Side-chain replacements in a nanobody against 5-hydroxyisourate hydrolase

The target is 5-hydroxyisourate hydrolase, with the sequence: MSRSHITTHVLDTGTGRPAVGVSARLDRQTPDGWQEVAEGTTDDDGRITSLGPEALEAGTYRIDFETGSYFAAANTETFFPSVSLIFELTDPAQHYHVPLLISPFAYSTYRGS

The starting nanobody, numbered sequentially like the target, is: QVQLQESGGGLVQAGGSLRLSCAASGSDGIPLVEDWDRQAPGKQRELVATIDFNGVPAYADSVKGRFTISRDNAKNTVYLQMNSLKPEDTAVYYCNALYLPAEDKYEFYWGQGTQVTVSS

Predicted starting complex, target first:
């Protein structure tokens, strides 16, 4: 199974488990604003490996994670209703892994590999 | 195999201070995230403080301004400095850590807990 050019992995550090069922949307920046490229939902290991096409053009992209809905389903209040990550895809020959570590009152991200 | 050991708990009067330590052994590196959680009798465990791999801390509203989380990477030890303690801070305090030894693997470890009792 091939994977999308952009992938992500959401881990719930408050519970020590992958964050399952987190919805995300991938957008590309255009002169007219943001254009939707894809949507996905994290699997049982907290991953989205099919988030758009296998090859994307260079550009500015945004992933919007519906983390508020994730915590609400667990009866957990959170400070963040959602998380948006904006990043540059500068070399189309490289893969881009954009993970997200979440808890009810904090998150962290880094460029993965 | 990573093992986490909490220490520094005890009995303290309201308004007092304690410093909890969580020492990690068997680790080859710095965890991505380390947390302090607490659980009072009959209550659900709650997240108290977190510190990420960049050393950036965050706190629950109930302890903000009174508690400070920090990490000493050379000693593989995370601390929770607890000041201005209140009876409602009475709980068992647990440390935990998330490691990512490989891109498709994660490991999450919990300590055994240390009791903190705050008397009025």
């Amino acid at each position: 199974m091939s994977r999308s050019h952009i992938t992500t992995h959401v881990l719930d550090t408050g519970t020590g488990r992958p964050a399952v069922g987190v919805s995300a949307r991938l957008d590309r920046q255009t002169p007219d604003g943001w254009q939707e490229v894809a949507e996905g939902t994290t699997d049982d290991d907290g991953r989205i490996t099919s988030l758009g096409p296998e090859a994307l053009e260079a550009g500015t992209y945004r992933i919007d994670f519906e983390t508020g809905s994730y915590f609400a389903a667990a009866n957990t209040e959170t400070f963040f209703p959602s998380v948006s990550l904006i990043f540059e895809l500068t070399d189309p020959a490289q893969h881009y892994h954009v993970p997200l570590l979440i808890s009810p009152f904090a998150y962290s991200t880094y460029r993965g590999s | 195999q990573v093992q986490l050991q909490e220490s520094g708990g005890g009995l303290v009067q309201a308004g007092g201070s304690l410093r909890l330590s969580c020492a990690a052994s068997g680790s080859d590196g710095i965890p991505l995230v380390e947390d302090w959680d607490r659980q009072a009798p009959g209550k659900q465990r709650e997240l108290v403080a977190t510190i990420d791999f960049n050393g950036v801390p965050a706190y629950a509203d109930s302890v903000k301004g009174r508690f400070t989380i920090s990490r000493d990477n050379a000693k593989n030890t995370v601390y929770l400095q607890m000041n201005s303690l209140k009876p409602e801070d009475t709980a068992v305090y647990y440390c935990n850590a998330l490691y990512l030894p490989a891109e498709d693997k994660y490991e999450f470890y919990w300590g055994q807990g240390t009791q903190v009792t705050v008397s009025s």

All structures and binding outcomes described here are computed predictions, not measurements.

(1) Changing the binder's aspartate 35 to serine and tyrosine 59 to threonine lowers predicted affinity relative to the starting design, which remains the current lead. Asp35 in CDR1 only grazes target Thr13 and Gly14, as Tyr59 in CDR2 does target Phe105. The variant has no reliable modelled pose, and such faint contacts do not explain why.

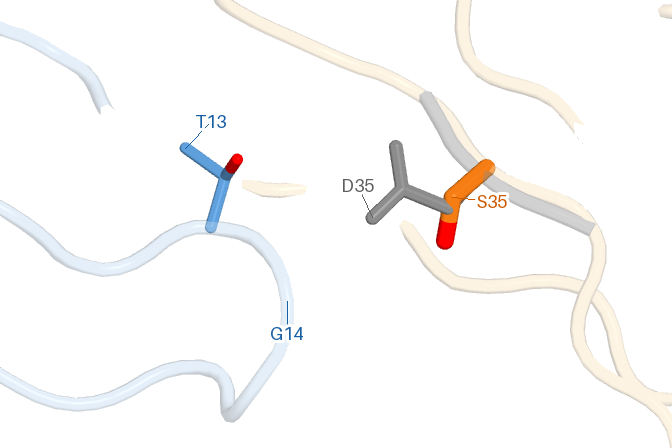
Aspartate 35 to serine on the earlier design's pose, with the old side chain gray, the new one orange and target Thr13 and Gly14 blue. Each close-up shows one of several predicted models, with close polar atoms joined by dashes; the text follows the consensus of the predictions, so the two can differ.

(2) With asparagine 96 to glutamine in CDR3, predicted affinity is higher. Asn96 scarcely reaches target Thr13, whereas Gln96 forms a hydrogen bond to its backbone. The extra methylene probably brings the same amide group within bonding distance of this target loop. The variant becomes the current lead.

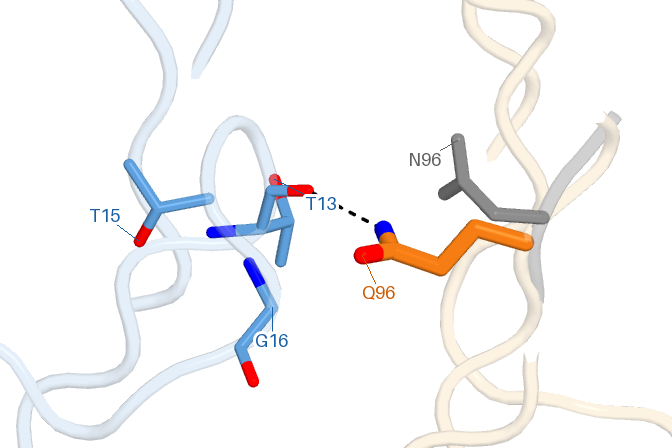
Asparagine 96 to glutamine, with target Thr13, Thr15 and Gly16.

(3) Alanine 58 to valine, together with aspartate 104 to leucine, comes out far behind in the prediction. In the current lead, Ala58 in CDR2 rests against target Phe105, while Asp104 in CDR3 makes a salt bridge and a backbone hydrogen bond with target Arg47. Leucine cannot pair with that charge, and valine may crowd the ring. Either could explain why the variant cannot be placed with confidence.

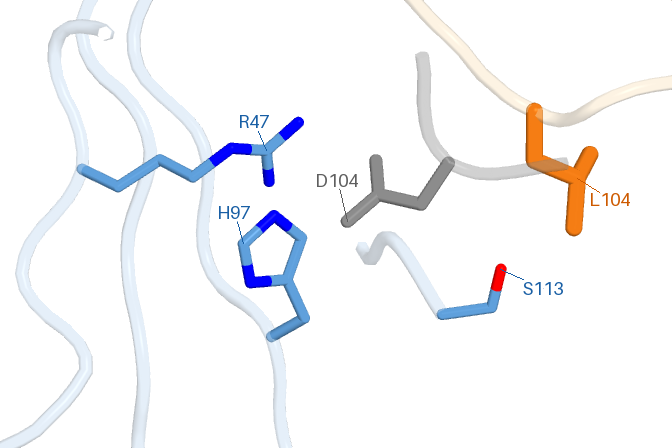
Aspartate 104 to leucine on the earlier design's pose, with target Arg47, His97 and Ser113.

(4) Predicted affinity is much lower for proline 31 to leucine in CDR1. Pro31 has no stable contact with the target, yet its replacement leaves the binding pose uncertain. Proline restricts the backbone, so it may hold the neighbouring Leu32 and Val33 in position against the target.

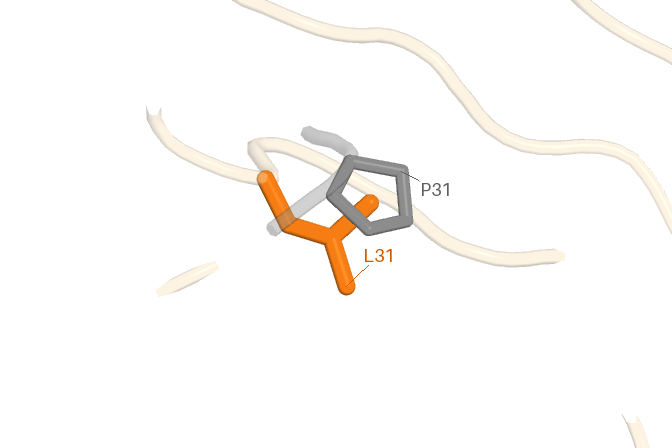
Proline 31 to leucine, with no target residue near enough to be drawn.

(5) The variant combining leucine 32 to phenylalanine and leucine 100 to serine falls far behind in the prediction. Leu32 in CDR1 lies against target Leu101 and Tyr110, and Leu100 in CDR3 meets the same tyrosine. No dependable pose emerges. A rigid ring may fit this hydrophobic patch poorly, and serine offers it little nonpolar surface, but the two effects cannot be separated.

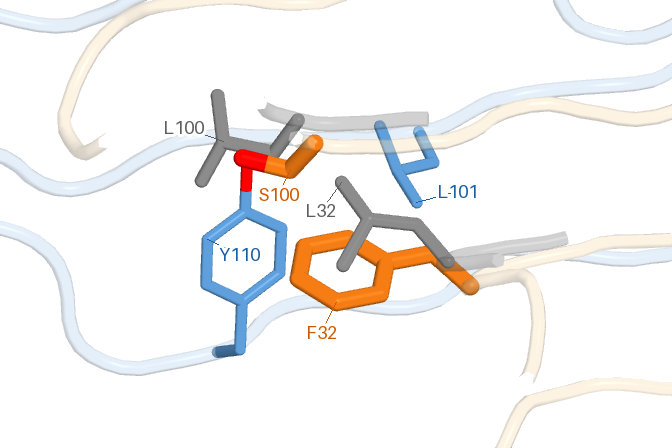
Leucine 32 to phenylalanine and leucine 100 to serine, with target Leu101 and Tyr110.

(6) Leucine 98 to serine with aspartate 104 to glycine, both in CDR3, gives much lower predicted affinity. Leu98 nestles against target Leu11 and Leu101, a greasy surface that serine is too small and polar to cover. Glycine gives up the charge that pairs with target Arg47 and may loosen the loop. Either loss might account for the unresolved pose.

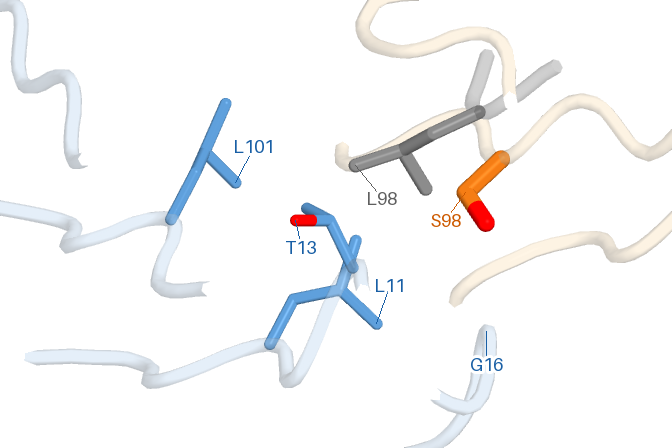
Leucine 98 to serine, with target Leu11, Thr13, Gly16 and Leu101.

(7) Replacing aspartate 52 with glutamate and tyrosine 106 with aspartate puts the variant far behind in the prediction. Asp52 in CDR2 hydrogen bonds to target Ser108, and Tyr106 in CDR3 lies across target His9 and Leu11. The variant finds no convincing placement. Glutamate may overshoot the serine, while aspartate would put a charge where a ring covered a leucine.

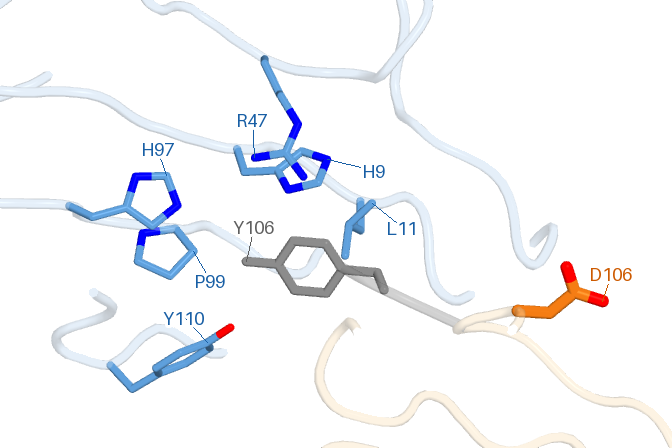
Tyrosine 106 to aspartate on the earlier design's pose, with target residues including His9, Leu11 and Arg47.

(8) When leucine 98 changes to arginine and aspartate 104 to alanine, predicted affinity is again much lower. The packing on target Leu11 and Leu101 and the salt bridge to target Arg47 are both at stake, and the pose is indeterminate. Arginine, like serine, is probably too polar for the two leucines, although the accompanying loss of Asp104 could be responsible in both variants.

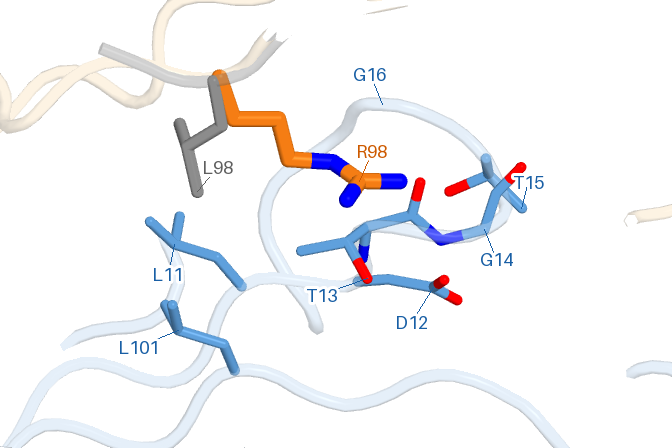
Leucine 98 to arginine on the earlier design's pose, with target residues including Leu11, Thr13 and Leu101.

(9) Leucine 32 to valine and phenylalanine 53 to asparagine together come out far behind in the prediction. Leu32 and the CDR2 residue Phe53 both press on target Tyr110, and Leu32 also meets target Leu101. Both replacements shrink the nonpolar surface offered to that patch, a plausible reason why no trustworthy complex is modelled.

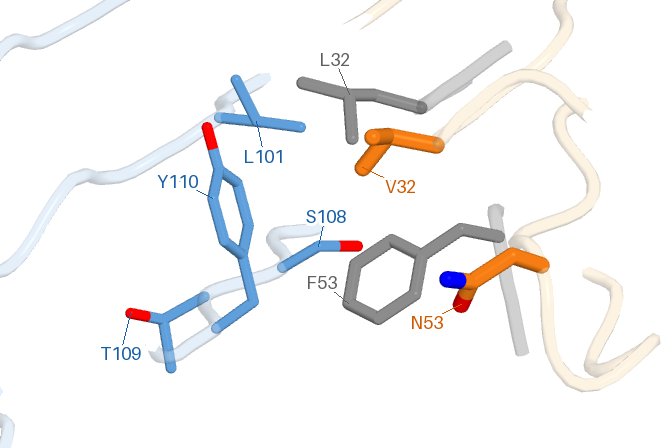
Leucine 32 to valine and phenylalanine 53 to asparagine, with target Leu101, Ser108, Thr109 and Tyr110.

(10) Valine 56 to isoleucine with tyrosine 59 to histidine, both in CDR2, comes out ahead in the prediction. Neither side chain at position 56 holds a contact with the target, and His59 brushes target Phe105 as lightly as Tyr59 does. Elsewhere, the binder's framework Trp110 loses its packing on target Thr15. These contacts do not account for the gain. Both replacements pass into the current lead.

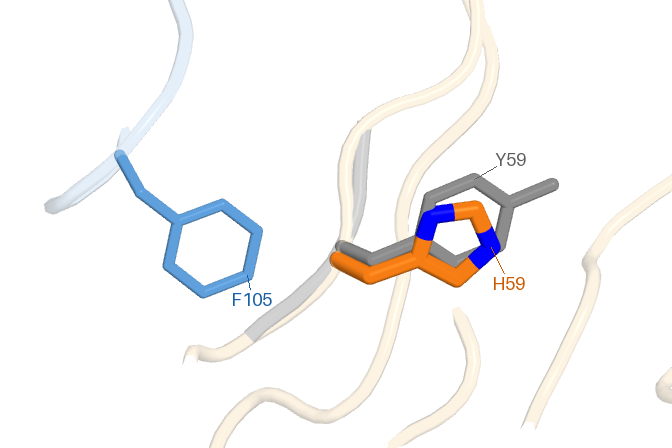
Tyrosine 59 to histidine, with target Phe105.

(11) Predicted affinity is far lower with aspartate 104 to arginine and phenylalanine 108 to glutamine, both in CDR3. Asp104 pairs with target Arg47, which an arginine would be expected to repel. Phe108 spreads over target Thr13, Gly16 and Arg17, and glutamine lacks its broad, flat face. The pose is unreliable, and neither replacement can be singled out.

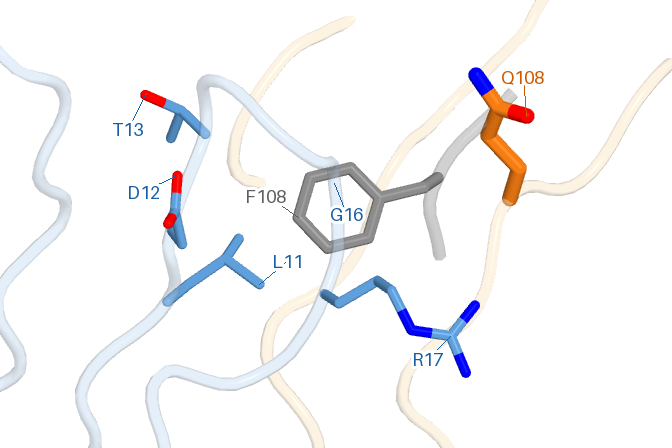
Phenylalanine 108 to glutamine, with target Leu11, Asp12, Thr13, Gly16 and Arg17.

(12) Asparagine 54 to lysine in CDR2 and glutamate 107 to lysine in CDR3 together raise predicted affinity. Asn54 has no lasting target contact, while Lys54 just reaches target Thr109. Position 107 makes no consistent contact before or after. The added positive charge may suit a target rich in acidic residues, though no new salt bridge supports this inference. The variant becomes the current lead.

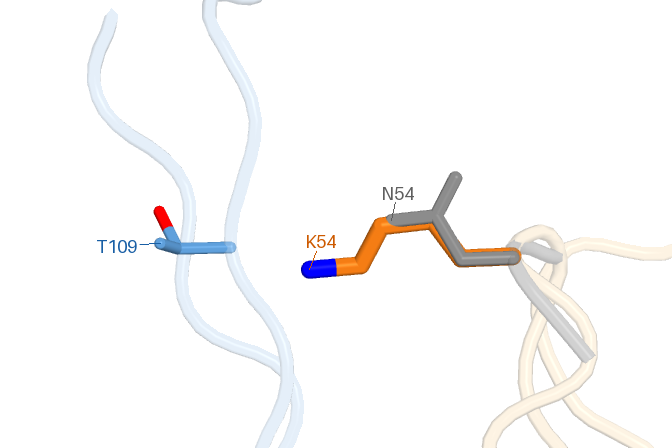
Asparagine 54 to lysine, with target Thr109.

(13) Returning isoleucine 56 to valine and histidine 59 to tyrosine leaves the variant far behind in the prediction. Position 56 still has no firm contact, and position 59 still only skims target Phe105. The result agrees with variant 10, now with both new lysines present. The pair may act through the shape of CDR2, but which member matters is unknown.

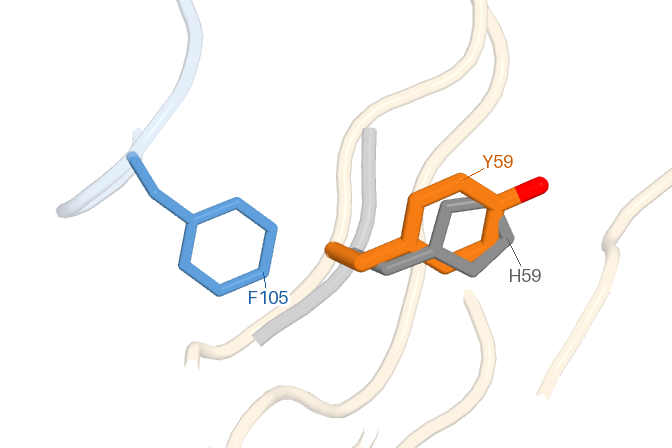
Histidine 59 to tyrosine, with target Phe105.

(14) For phenylalanine 53 to tyrosine with glutamate 103 to glutamine, predicted affinity is much lower. Tyr53 keeps the packing on target Tyr110 and adds a hydrogen bond to the backbone of target Thr109. In CDR3, however, Gln103 loses the contact that Glu103 makes with target Ser113, and the binder's Tyr106 no longer packs against target Asp45. The new bond may be outweighed by a shift in CDR3, or the added hydroxyl may carry its own cost.

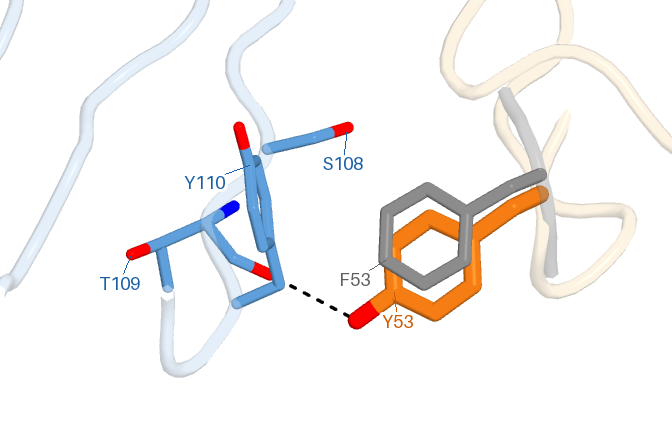
Phenylalanine 53 to tyrosine, with target Ser108, Thr109 and Tyr110.

(15) Lysine 105 to aspartate in CDR3 comes out far behind in the prediction. Neither residue steadily touches the target, but three contacts disappear elsewhere: the binder's Val33 with target Leu101, Phe53 with target Tyr110, and the hydrogen bond from Tyr106 to target Asp45. Following Glu103 and Asp104, the replacement makes a run of acidic side chains, which may distort the loop or repel target Asp45.

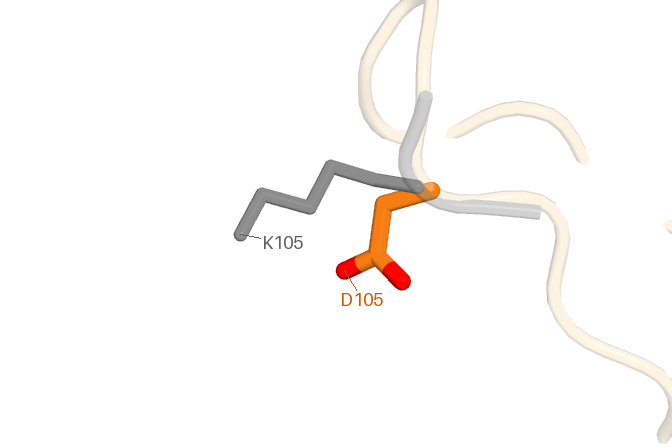
Lysine 105 to aspartate, with no target residue within drawing range.

(16) Proline 31 to leucine, now made in the current lead, once more gives much lower predicted affinity. Position 31 forms no persistent contact either way. The binder's Asp104 gains a hydrogen bond to target His97, while Tyr106 loses its packing on target Asp45. These changes in another loop suggest that proline helps set how the whole binder sits, consistent with variant 4.

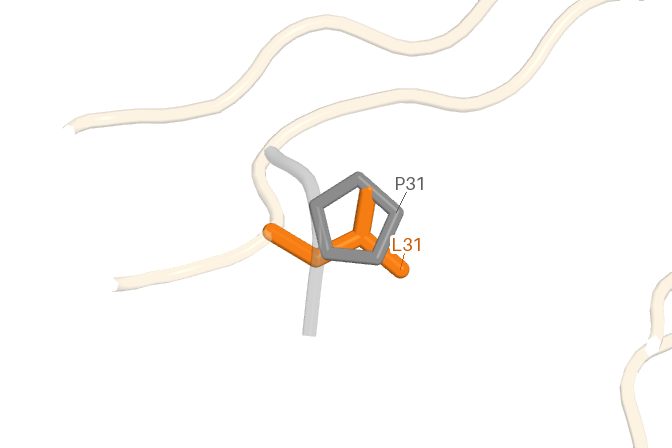
Proline 31 to leucine, with no target residue close enough to appear.

(17) The CDR2 pair aspartate 52 to asparagine and phenylalanine 53 to serine lands far behind in the prediction. Asp52 both hydrogen bonds to and packs against target Ser108, and Phe53 leans on target Tyr110. Asparagine keeps the size but loses the charge, and serine removes the ring. Either change could weaken the hold on this stretch of the target, and the pose is left in doubt.

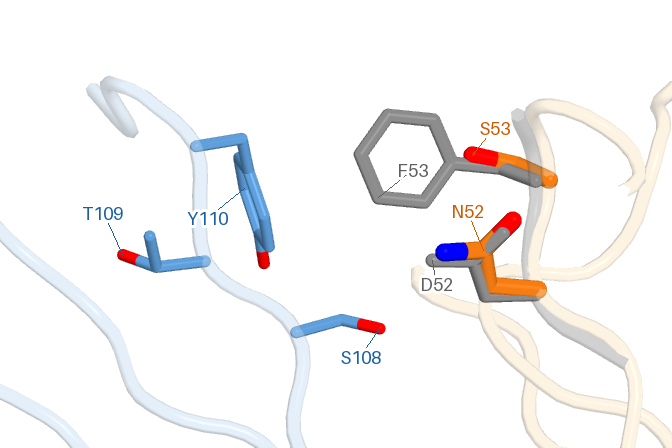
Phenylalanine 53 to serine and aspartate 52 to asparagine on the earlier design's pose, with target Ser108, Thr109 and Tyr110.

(18) With valine 33 to methionine in CDR1, predicted affinity is much lower. Met33 packs against target Thr13 and Leu101 just as Val33 does, so the contacts alone do not explain the drop. A compact, branched side chain may fill this space with less strain than a long, flexible one.

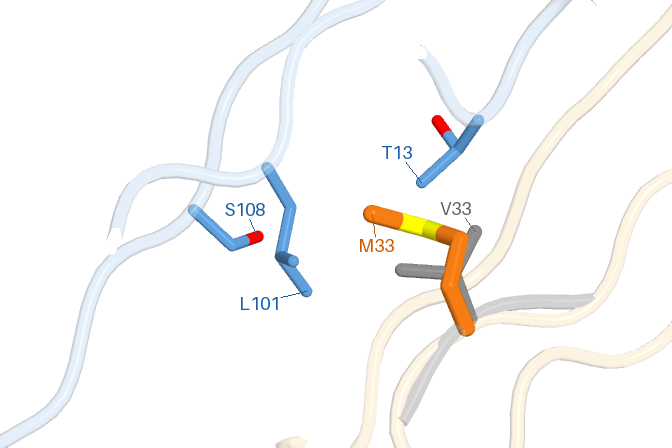
Valine 33 to methionine, with target Thr13, Leu101 and Ser108.

(19) Aspartate 35 to tyrosine with aspartate 52 to arginine comes out far behind in the prediction. Asp35 lies at the edge of contact with target Thr13 and Gly14, while Asp52 fits against target Ser108 and hydrogen bonds to it. Both replacements are much bulkier and may hold the surfaces apart, which would fit the absence of a credible pose.

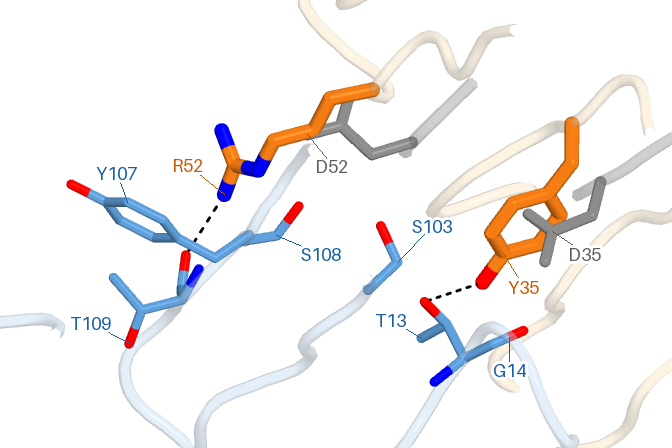
Aspartate 52 to arginine and aspartate 35 to tyrosine, with target residues including Thr13, Gly14 and Ser108.

The best design overall is variant 12, which carries Lys54, Ile56, His59, Gln96 and Lys107. Its predicted affinity is much higher than that of the starting design, although its modelled interface is only moderately confident.

Its sequence is: QVQLQESGGGLVQAGGSLRLSCAASGSDGIPLVEDWDRQAPGKQRELVATIDFKGIPAHADSVKGRFTISRDNAKNTVYLQMNSLKPEDTAVYYCQALYLPAEDKYKFYWGQGTQVTVSS

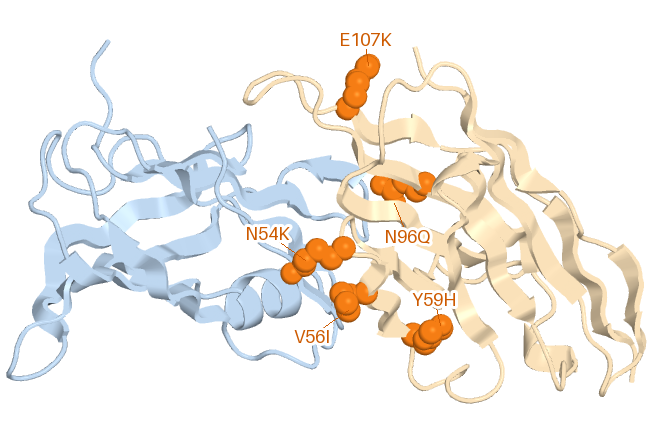
The final complex, with the target pale blue, the binder pale orange and the side chains that differ from the start as orange spheres.

Against this target, the predictions favor fitted hydrophobic side chains over Leu11, Leu101 and Tyr110, supplied by the binder's Leu32, Val33, Phe53, Leu98 and Leu100. Aromatic residues cover the adjoining surface: Tyr106 meets target His9, Leu11 and Asp45, Phe108 meets target Thr13, Gly16 and Arg17, and Trp110 meets target Gly16. The binder's Leu47, Ala58 and Ala60 offer aliphatic surface to target Phe105.

The favored polar residues on the binder are a glutamine at 96, long enough to reach the backbone of target Thr13, and a short aspartate at 52 for target Ser108. Glu103 contacts target Ser113, and Asp104 is worth keeping, though its salt bridge to target Arg47 is seen in earlier leads and is not among the final contacts. At the margins, the predictions prefer Ile56 with His59 and Lys54 with Lys107, each supported only as a pair.

The clearest things to avoid in the binder, each tested alone, are leucine for Pro31, methionine for Val33 and aspartate for Lys105. Paired replacements also argue, less directly, against shrinking the hydrophobic contact residues or making them polar, and against adding bulk at positions 35 and 52. The predictions favor preserving the residues that appear to shape the loops, even where they make no steady contact with the target.